# Nanobody design review: a Comamonas helix-turn-helix protein

The target is a helix-turn-helix protein from Comamonas.

Target sequence: MIETPFQKHSDTSRSAAEAIADVAHTFKAKVLDAIQKAGVHGMTDEECARQLLLDPNTQRPRRVKLVEEKLVVDSGQRRKTLGGRNAIVWVSAQFKGNA

Starting nanobody, numbered sequentially along the chain: EVQLVESGGGLVQAGDSLRLSCTASGRTLIGYPVAWFRQAPGKEREFVSVIIIAFGNTDYADSVRGRFSISADSAKNTVYLQMNSLKPEDTAVYYCAVVDLVYYDYSDDDVLDYHWGQGTQVTVSS

Structure prediction before any mutation:
Amino acid sequence: MIETPFQKHSDTSRSAAEAIADVAHTFKAKVLDAIQKAGVHGMTDEECARQLLLDPNTQRPRRVKLVEEKLVVDSGQRRKTLGGRNAIVWVSAQFKGNA
Amino acid sequence: EVQLVESGGGLVQAGDSLRLSCTASGRTLIGYPVAWFRQAPGKEREFVSVIIIAFGNTDYADSVRGRFSISADSAKNTVYLQMNSLKPEDTAVYYCAVVDLVYYDYSDDDVLDYHWGQGTQVTVSS
């Protein structure tokens, strides 16, 4: 039995990169929309990923980027995850003051 | 770690249909973009189609739009490519890929991290 190693991007066409970049922006847009609709209540990463049916490894980097872009901010509130850990409650920047 | 196995390739005649399958193990596909690519001998691997299972979004290369259809069965962790009205130009090795976005940071020079299957041969005779 032979396992095939994973390969990095090296042989794809230019149209592939454009199509996949659009997909990556779709995930970020969905995460932003979910957080915006949560209003002042906000969302933890776990709540957001669960609502959007995303793997945490897909949801979290989108939220990190949104924070870098100053569209999403730490509300100062914390909520328990299902595992009992405190998690940051994220809100749209409009609910914490826009930069 | 994700492992992808494509199947369903074969030799068909122009005008025929064929359905490819890509089954994953090691991670569920619902939270990732899943794409089909193809590579003809001596050519670069080219994009065919992509699906975002969680959102239902699909897209297609212009050369296959209207003839090929991508779909998924989340319960079987499987993505399909239905290929109709096949042409000799569709002859290639078809690869399934999962796009891992964990390191993608949206910079202009960022690169996408693909996890590839082994490929399945499709040959369309005239």
């Amino acid at each position: 039995m032979i396992e095939t190693p994973f390969q990095k991007h090296s042989d794809t066409s230019r149209s592939a990169a454009e199509a996949i970049a659009d997909v990556a922006h779709t995930f970020k847009a969905k995460v932003l929309d979910a957080i915006q609709k949560a209003g002042v209540h906000g969302m933890t990463d776990e709540e957001c990923a669960r609502q959007l049916l995303l793997d945490p490894n897909t949801q979290r980097p989108r939220r990190v980027k949104l924070v870098e872009e100053k569209l999403v901010v730490d509300s100062g509130q914390r909520r328990k995850t299902l595992g009992g850990r405190n998690a940051i409650v994220w809100v749209s920047a409009q609910f914490k003051g826009n930069a | 770690e994700v492992q992808l196995v494509e199947s369903g390739g074969g030799l068909v005649q122009a005008g025929d249909s064929l359905r490819l399958s890509c089954t994953a193990s090691g991670r569920t596909l619902i939270g990732y973009p899943v794409a089909w690519f193809r590579q003809a001998p001596g050519k670069e691997r080219e994009f065919v189609s992509v699906i975002i299972i969680a959102f239902g979004n699909t897209d297609y290369a212009d050369s296959v739009r209207g003839r090929f259809s991508i779909s998924a069965d989340s319960a079987k962790n499987t993505v399909y490519l239905q290929m109709n009205s096949l042409k000799p130009e569709d002859t290639a090795v078809y690869y399934c890929a999962v796009v891992d976005l964990v390191y993608y940071d949206y910079s202009d020079d960022d690169v996408l991290d693909y996890h590839w299957g082994q490929g399945t041969q499709v040959t369309v005779s005239s």

All structures and binding effects here are model predictions, so experiments might show something different.

## Candidate 1

Replacing G31→R and Y106→F in the binder leaves predicted binding about level with the starting design, which remains the template, the best design so far. In CDR1, R31 trades a backbone hydrogen bond to target T58 for a bond to the backbone of L54 and packing against L54 and D55. In CDR3, F106 still lies against target A24, H25 and K28 but, lacking the hydroxyl, no longer bonds to A24 or R62. Gains and losses may cancel.

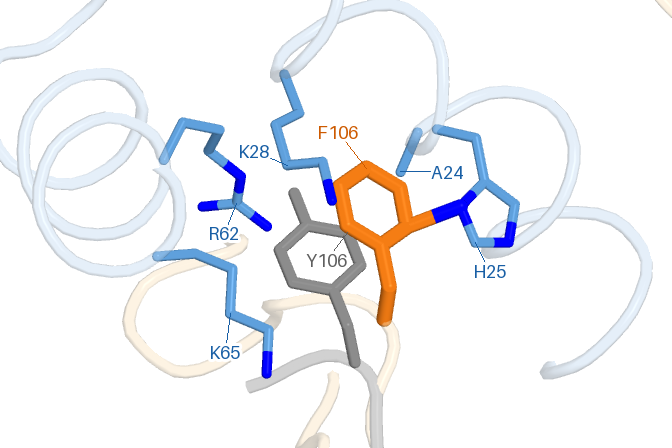
Y106→F near target A24, H25, K28, R62 and K65, with the old side chain gray, the new one orange and target residues blue. Throughout, dashed lines are the polar contacts of just the one model drawn; only those that persist from model to model count as bonds in the text.

## Candidate 2

L101→A with Y106→N is inferior by the score. The model cannot place this binder reliably, so its contacts are unknown. In the template, L101 covers target A24 and F27, while Y106 reaches A24, H25, K28, R62 and K65. Shrinking both plausibly removes too much packing.

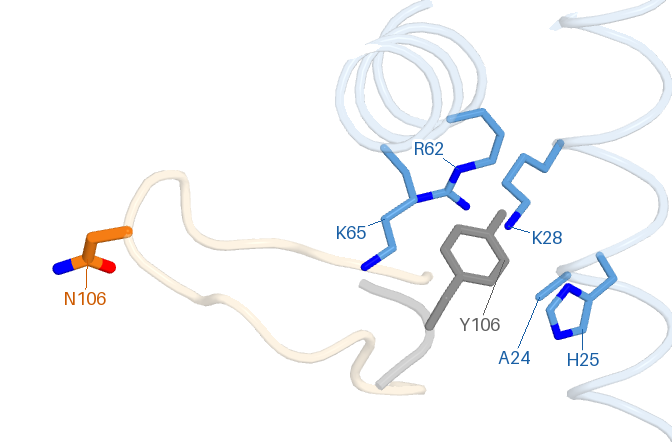
Y106→N, laid onto the template's pose, with target A24, H25, K28, R62 and K65.

## Candidate 3

D105→Q is predicted to boost binding and becomes the template. The backbone hydrogen bond from D105 to target K65 gives way, in a shifted pose, to Q105 resting on target P61 and bonding to its backbone. Glutamine is longer than aspartate and can donate a side-chain hydrogen bond, which may suit this stretch of helix.

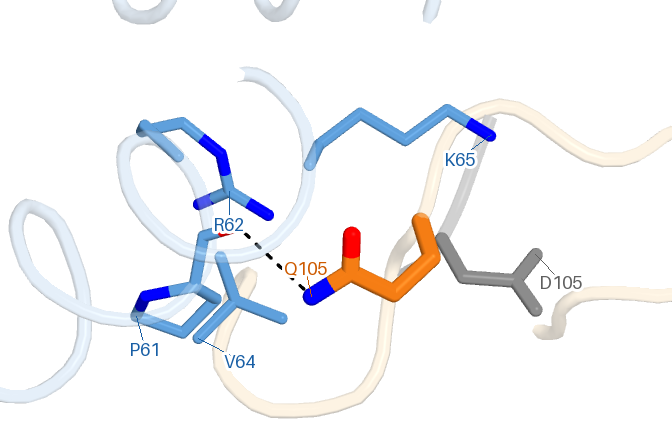
D105→Q beside target P61, R62, V64 and K65.

## Candidate 4

D59→W with Y106→E is far superior by the score, and both replacements enter the template. In CDR2, D59 has no stable contact, whereas W59 lays its broad ring against target D22 and V23. E106 gives up the tyrosine's packing and hydrogen bonds for a salt bridge to target K28, despite the like charge of target E69 nearby. Binder G31 also gains a backbone bond to target D55, and binder Y104 reaches target A21. Added buried surface and charge pairing could both contribute, but their effects are not separated.

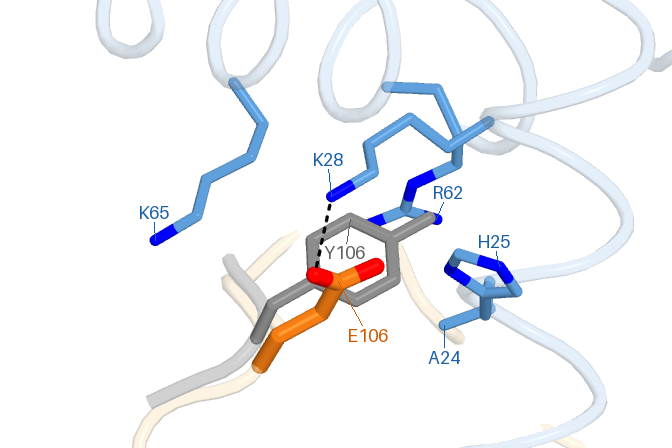
Y106→E among target A24, H25, K28, R62 and K65.

## Candidate 5

With Y104→D and D108→V, the nanobody is far less likely to bind, by the model. Y104 sits on target A21 and A24 and bonds through its backbone to R62; D104 keeps none of this. Position 108 has no lasting contact either way. The binder moves, and its G31 and L101 lose their backbone bonds. New contacts, including a salt bridge from binder D109 to target K65, apparently fail to compensate.

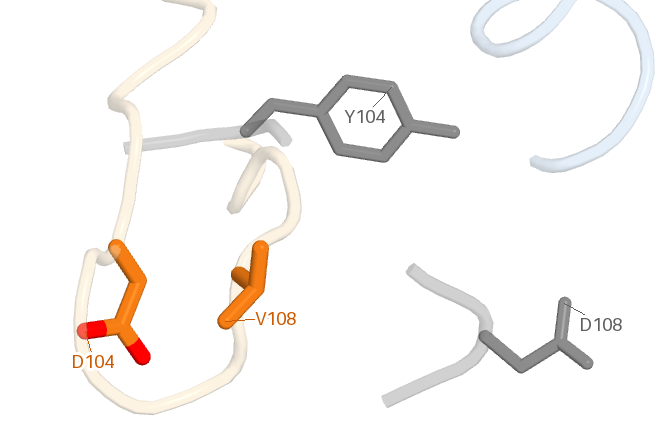
Y104→D and D108→V, with the old binder laid onto the new pose and no target residue close enough to draw.

## Candidate 6

D100→E and Y103→S together are predicted to diminish binding sharply. Neither original residue holds the target consistently. S103 now meets target P61 and binder D110 pairs with target R62, but the altered pose loses contacts with target T12, A21 and T58. A change in CDR3 shape is a possible cause.

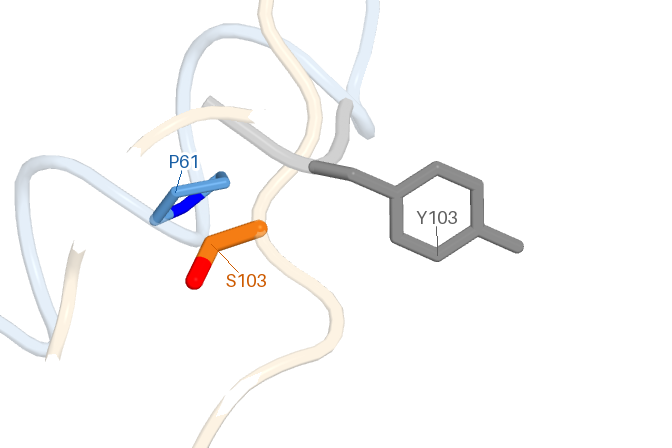
Y103→S beside target P61, with the old binder laid onto the new pose.

## Candidate 7

The combination of G31→L, D108→V and L112→D is far inferior by the score, and no dependable pose emerges. In the template, G31 bonds to target D55 and T58, and L112 covers target I20. A carboxylate would be a poor partner for that isoleucine, although no single replacement can be blamed here.

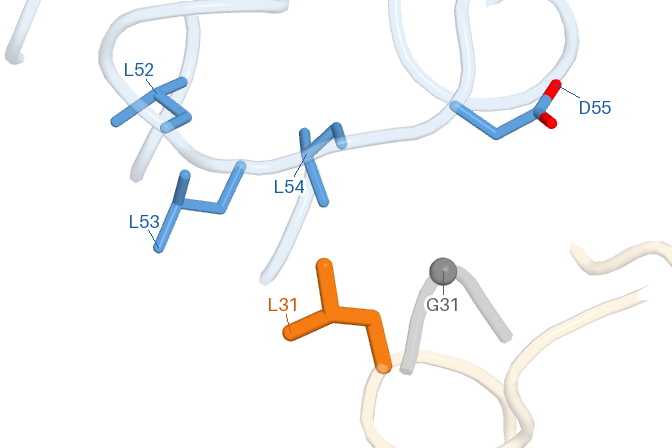
G31→L beside target L52, L53, L54 and D55.

## Candidate 8

G31→A, Y32→F and F55→L make binding much less likely, by the model, which finds no convincing placement. F32 lacks the hydroxyl that probably supplies the template's hydrogen bond to target D55. Leucine at binder position 55 offers less surface to target F27, K30, L52 and L54. Either loss could matter, as could the methyl group added at 31.

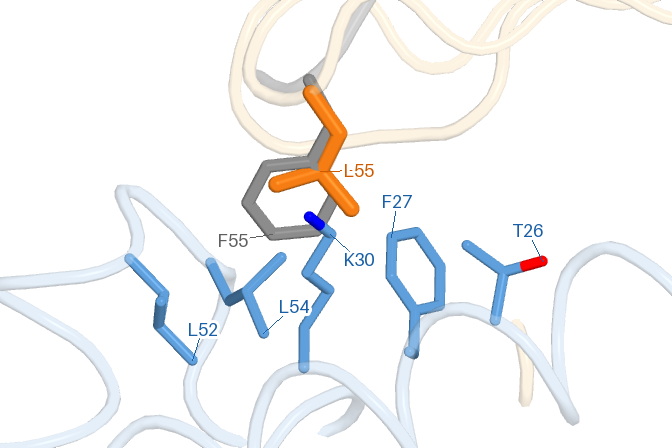
F55→L with target T26, F27, K30, L52 and L54.

## Candidate 9

G31→F, P33→V and I52→L are predicted to diminish binding greatly. Binder positions 33 and 52 keep the same partners around target V23 and F27. F31 lies along target L53, L54 and D55, keeping the backbone bond to D55 but losing the one to T58. Binder Y32 and L101 lose their hydrogen bonds, and I30 leaves target L53. The new shapes may fit locally while straining neighboring contacts.

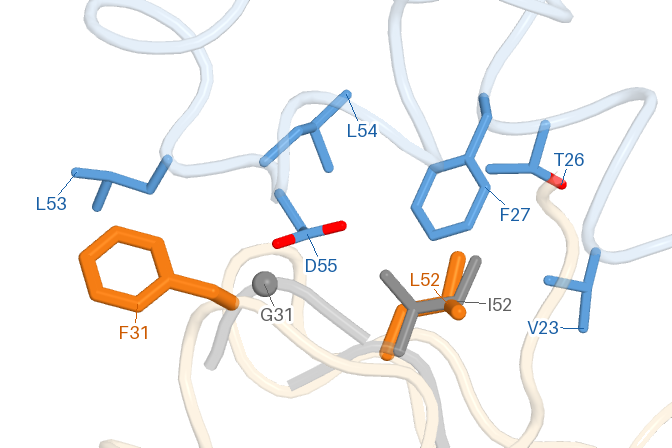
G31→F and I52→L against target V23, T26, F27, L53, L54 and D55.

## Candidate 10

D100→E alone is far inferior by the score. Neither acid makes a persistent target contact, yet the pose changes, binder L101 loses its bond to target R62, and packing on target T12 and N57 disappears. Since the charge is unchanged, aspartate's shorter reach may help hold CDR3 in shape. This replacement could also account for candidate 6.

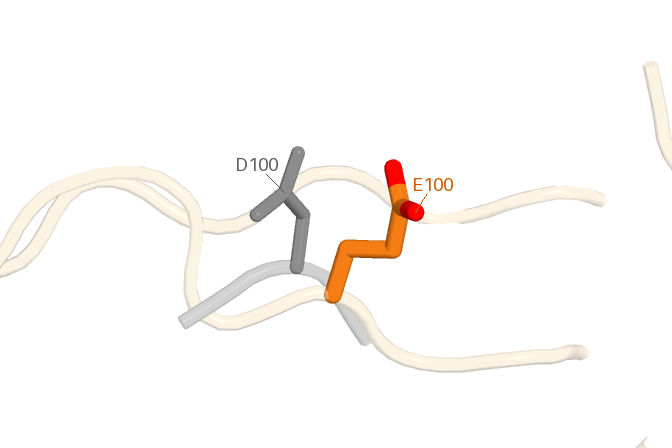
D100→E, with no target residue near enough to show.

## Candidate 11

Pairing G31→L with Y104→D leaves the nanobody less likely to bind, by the model. L31 touches target L53 and L54 without glycine's backbone bonds, and D104 again loses the tyrosine's hold on target A21, A24 and R62. As the binder shifts, its D108 pairs with target K65 but also approaches the negative E68. The loss of Y104, shared with candidate 5, is a reasonable suspect.

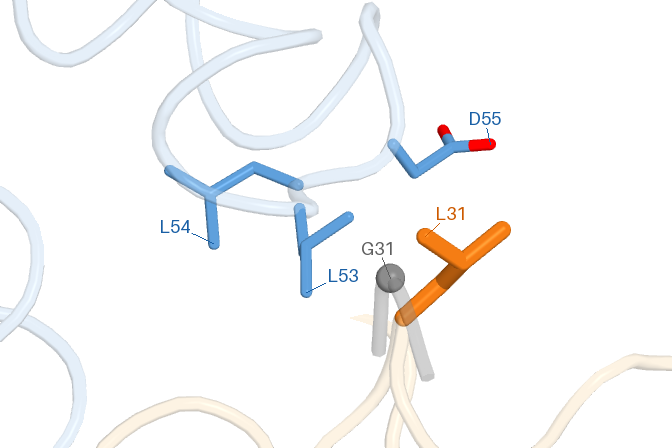
G31→L next to target L53, L54 and D55.

## Candidate 12

P33→I with I52→V brings a steep fall in predicted binding, and the pose is uncertain. Both original residues press against target V23 and F27. As in candidate 9, removing the rigid proline may disturb CDR1, but position 52 changes in both cases too.

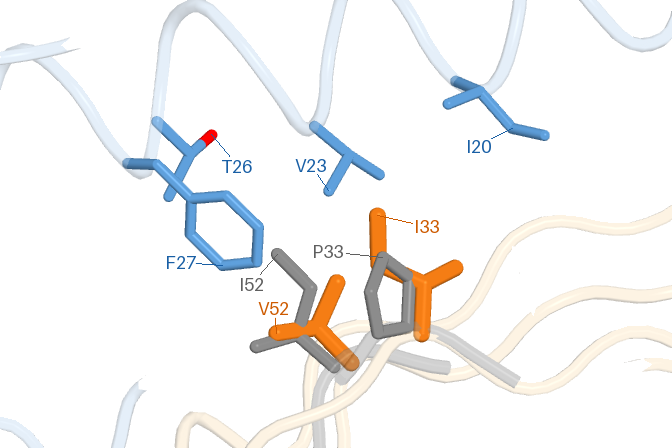
P33→I and I52→V near target I20, V23, T26 and F27.

## Candidate 13

L101→I and V102→I give a candidate far inferior by the score. I101 contacts target A24 and F27 but lacks leucine's backbone bond to R62, and I102 loses valine's contact with target N57. The pose moves, and binder Y104 comes away from target A21 and A24. This part of CDR3 seems to need particular side-chain shapes as well as hydrophobicity.

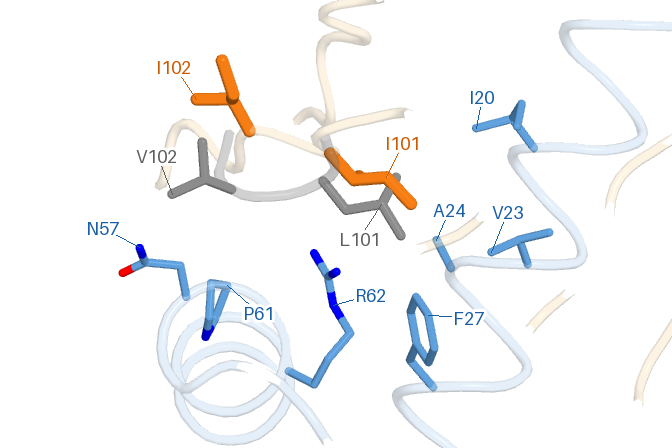
L101→I and V102→I with target residues including A24, F27, N57 and R62.

## Candidate 14

On its own, D108→V is predicted to diminish binding. Neither residue engages the target steadily, and binder Y104 even gains packing on target I20, so the contacts do not explain the result. The replacement may have contributed to the declines in candidates 5 and 7.

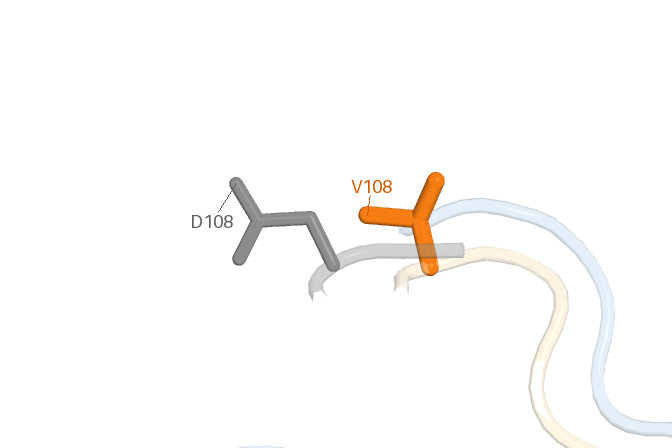
D108→V, with no target residue within drawing range.

## Candidate 15

Binder replacements N57→T and Y104→Q make binding far less likely, by the model. Position 57 only grazes target T26 before and after. Q104 loses the tyrosine's contacts, and in the shifted pose binder G31 and L101 lose their backbone bonds. Every candidate lacking Y104 fares worse, suggesting that its ring helps seat CDR3, though it is never replaced alone.

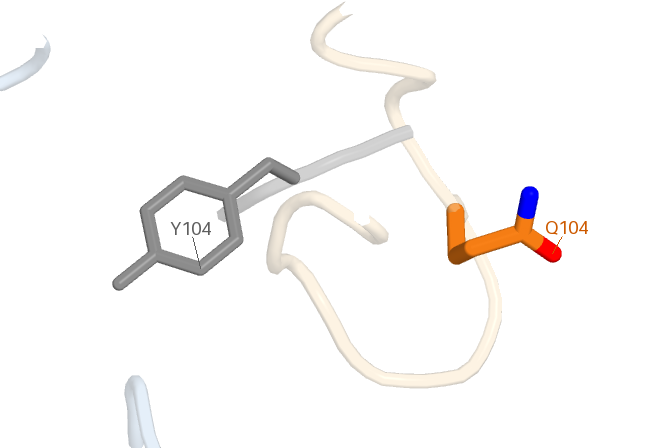
Y104→Q, with the old binder laid onto the new pose and no target residue close enough to appear.

## Candidate 16

L101→R, Q105→D and E106→Y together are far inferior by the score. R101 gives up the contacts with target F27 and R62, and the salt bridge to target K28 goes with E106. Although D105 and Y106 restore the starting residues, they only skim the target around K65 in the new pose. Arginine is plausibly a poor match for a hydrophobic site beside the positive R62.

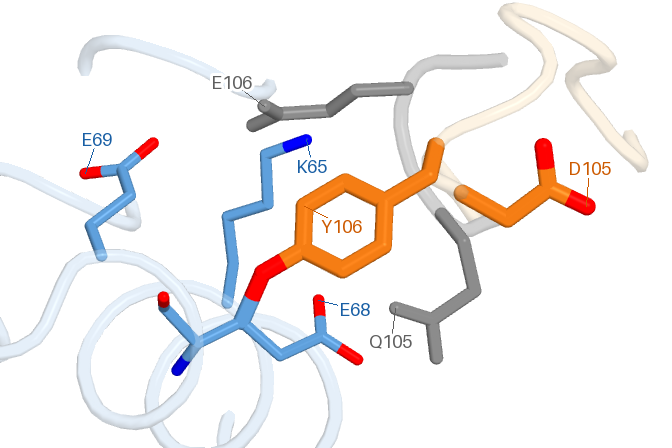
Q105→D and E106→Y near target K65, E68 and E69, with the old binder laid onto the new pose.

## Candidate 17

G31→L, I52→A and Y103→S are predicted to boost binding, and all three enter the template. L31 spreads over target L53, L54 and D55 and keeps the backbone bond to D55, although the bond to T58 is lost and binder I30 leaves L53. A52 retains only target F27, dropping V23 and T26, while position 103 has no stable contact before or after. Leucine's added packing may explain the gain, but it also appears in inferior candidates 7 and 11, so the accompanying replacements evidently matter.

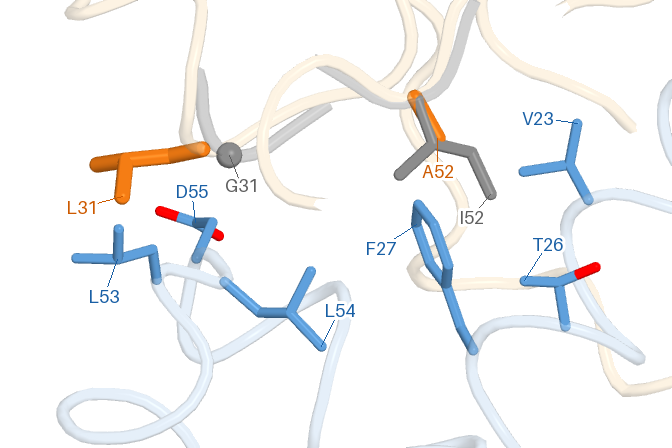
G31→L and I52→A with target V23, T26, F27, L53, L54 and D55.

## What the target wants from a binder

Candidate 17 is the best design overall, far superior to the start by the score and with a confidently predicted interface. It carries G31→L, I52→A, D59→W, Y103→S, D105→Q and Y106→E.

Final sequence: EVQLVESGGGLVQAGDSLRLSCTASGRTLILYPVAWFRQAPGKEREFVSVIAIAFGNTWYADSVRGRFSISADSAKNTVYLQMNSLKPEDTAVYYCAVVDLVSYQESDDDVLDYHWGQGTQVTVSS

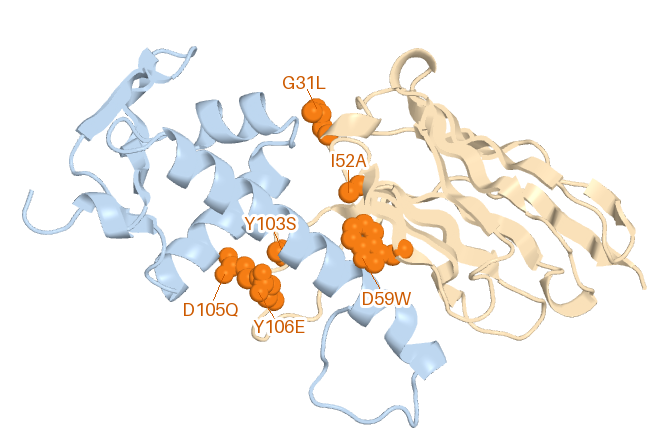
The final complex, with the target pale blue, the binder pale orange and side chains that differ from the start as orange spheres.

The predictions favor hydrophobic cover along the target's helical surface from A16 to F27. Binder F37 and F47 meet A16, V99 and L112 meet I20, and V50 and W59 meet V23. Target F27 is surrounded by binder P33, A52, F55 and L101, with a small residue tolerated at 52. At the target's L53 to D55 loop, the favored arrangement combines leucine packing and a backbone bond from binder position 31 with a hydrogen-bonding tyrosine at 32.

In CDR3, the model prefers leucine at 101 and tyrosine at 104, both bonding through their backbones to target R62, with valine at 102 against target N57. It also favors neutral glutamine at 105 beside target P61 and an acid at 106 facing target K28. Of the retained replacements, only D105→Q is shown to help by itself.

The predictions argue against D100→E and D108→V, even though neither position holds the target directly. They also disfavor combinations that remove binder P33 or Y104, reshape L101, or put charge at 101 or 112. Even conservative replacements deserve caution here, since new contacts repeatedly fail to make up for a pose that loses the backbone bond from binder L101 to target R62.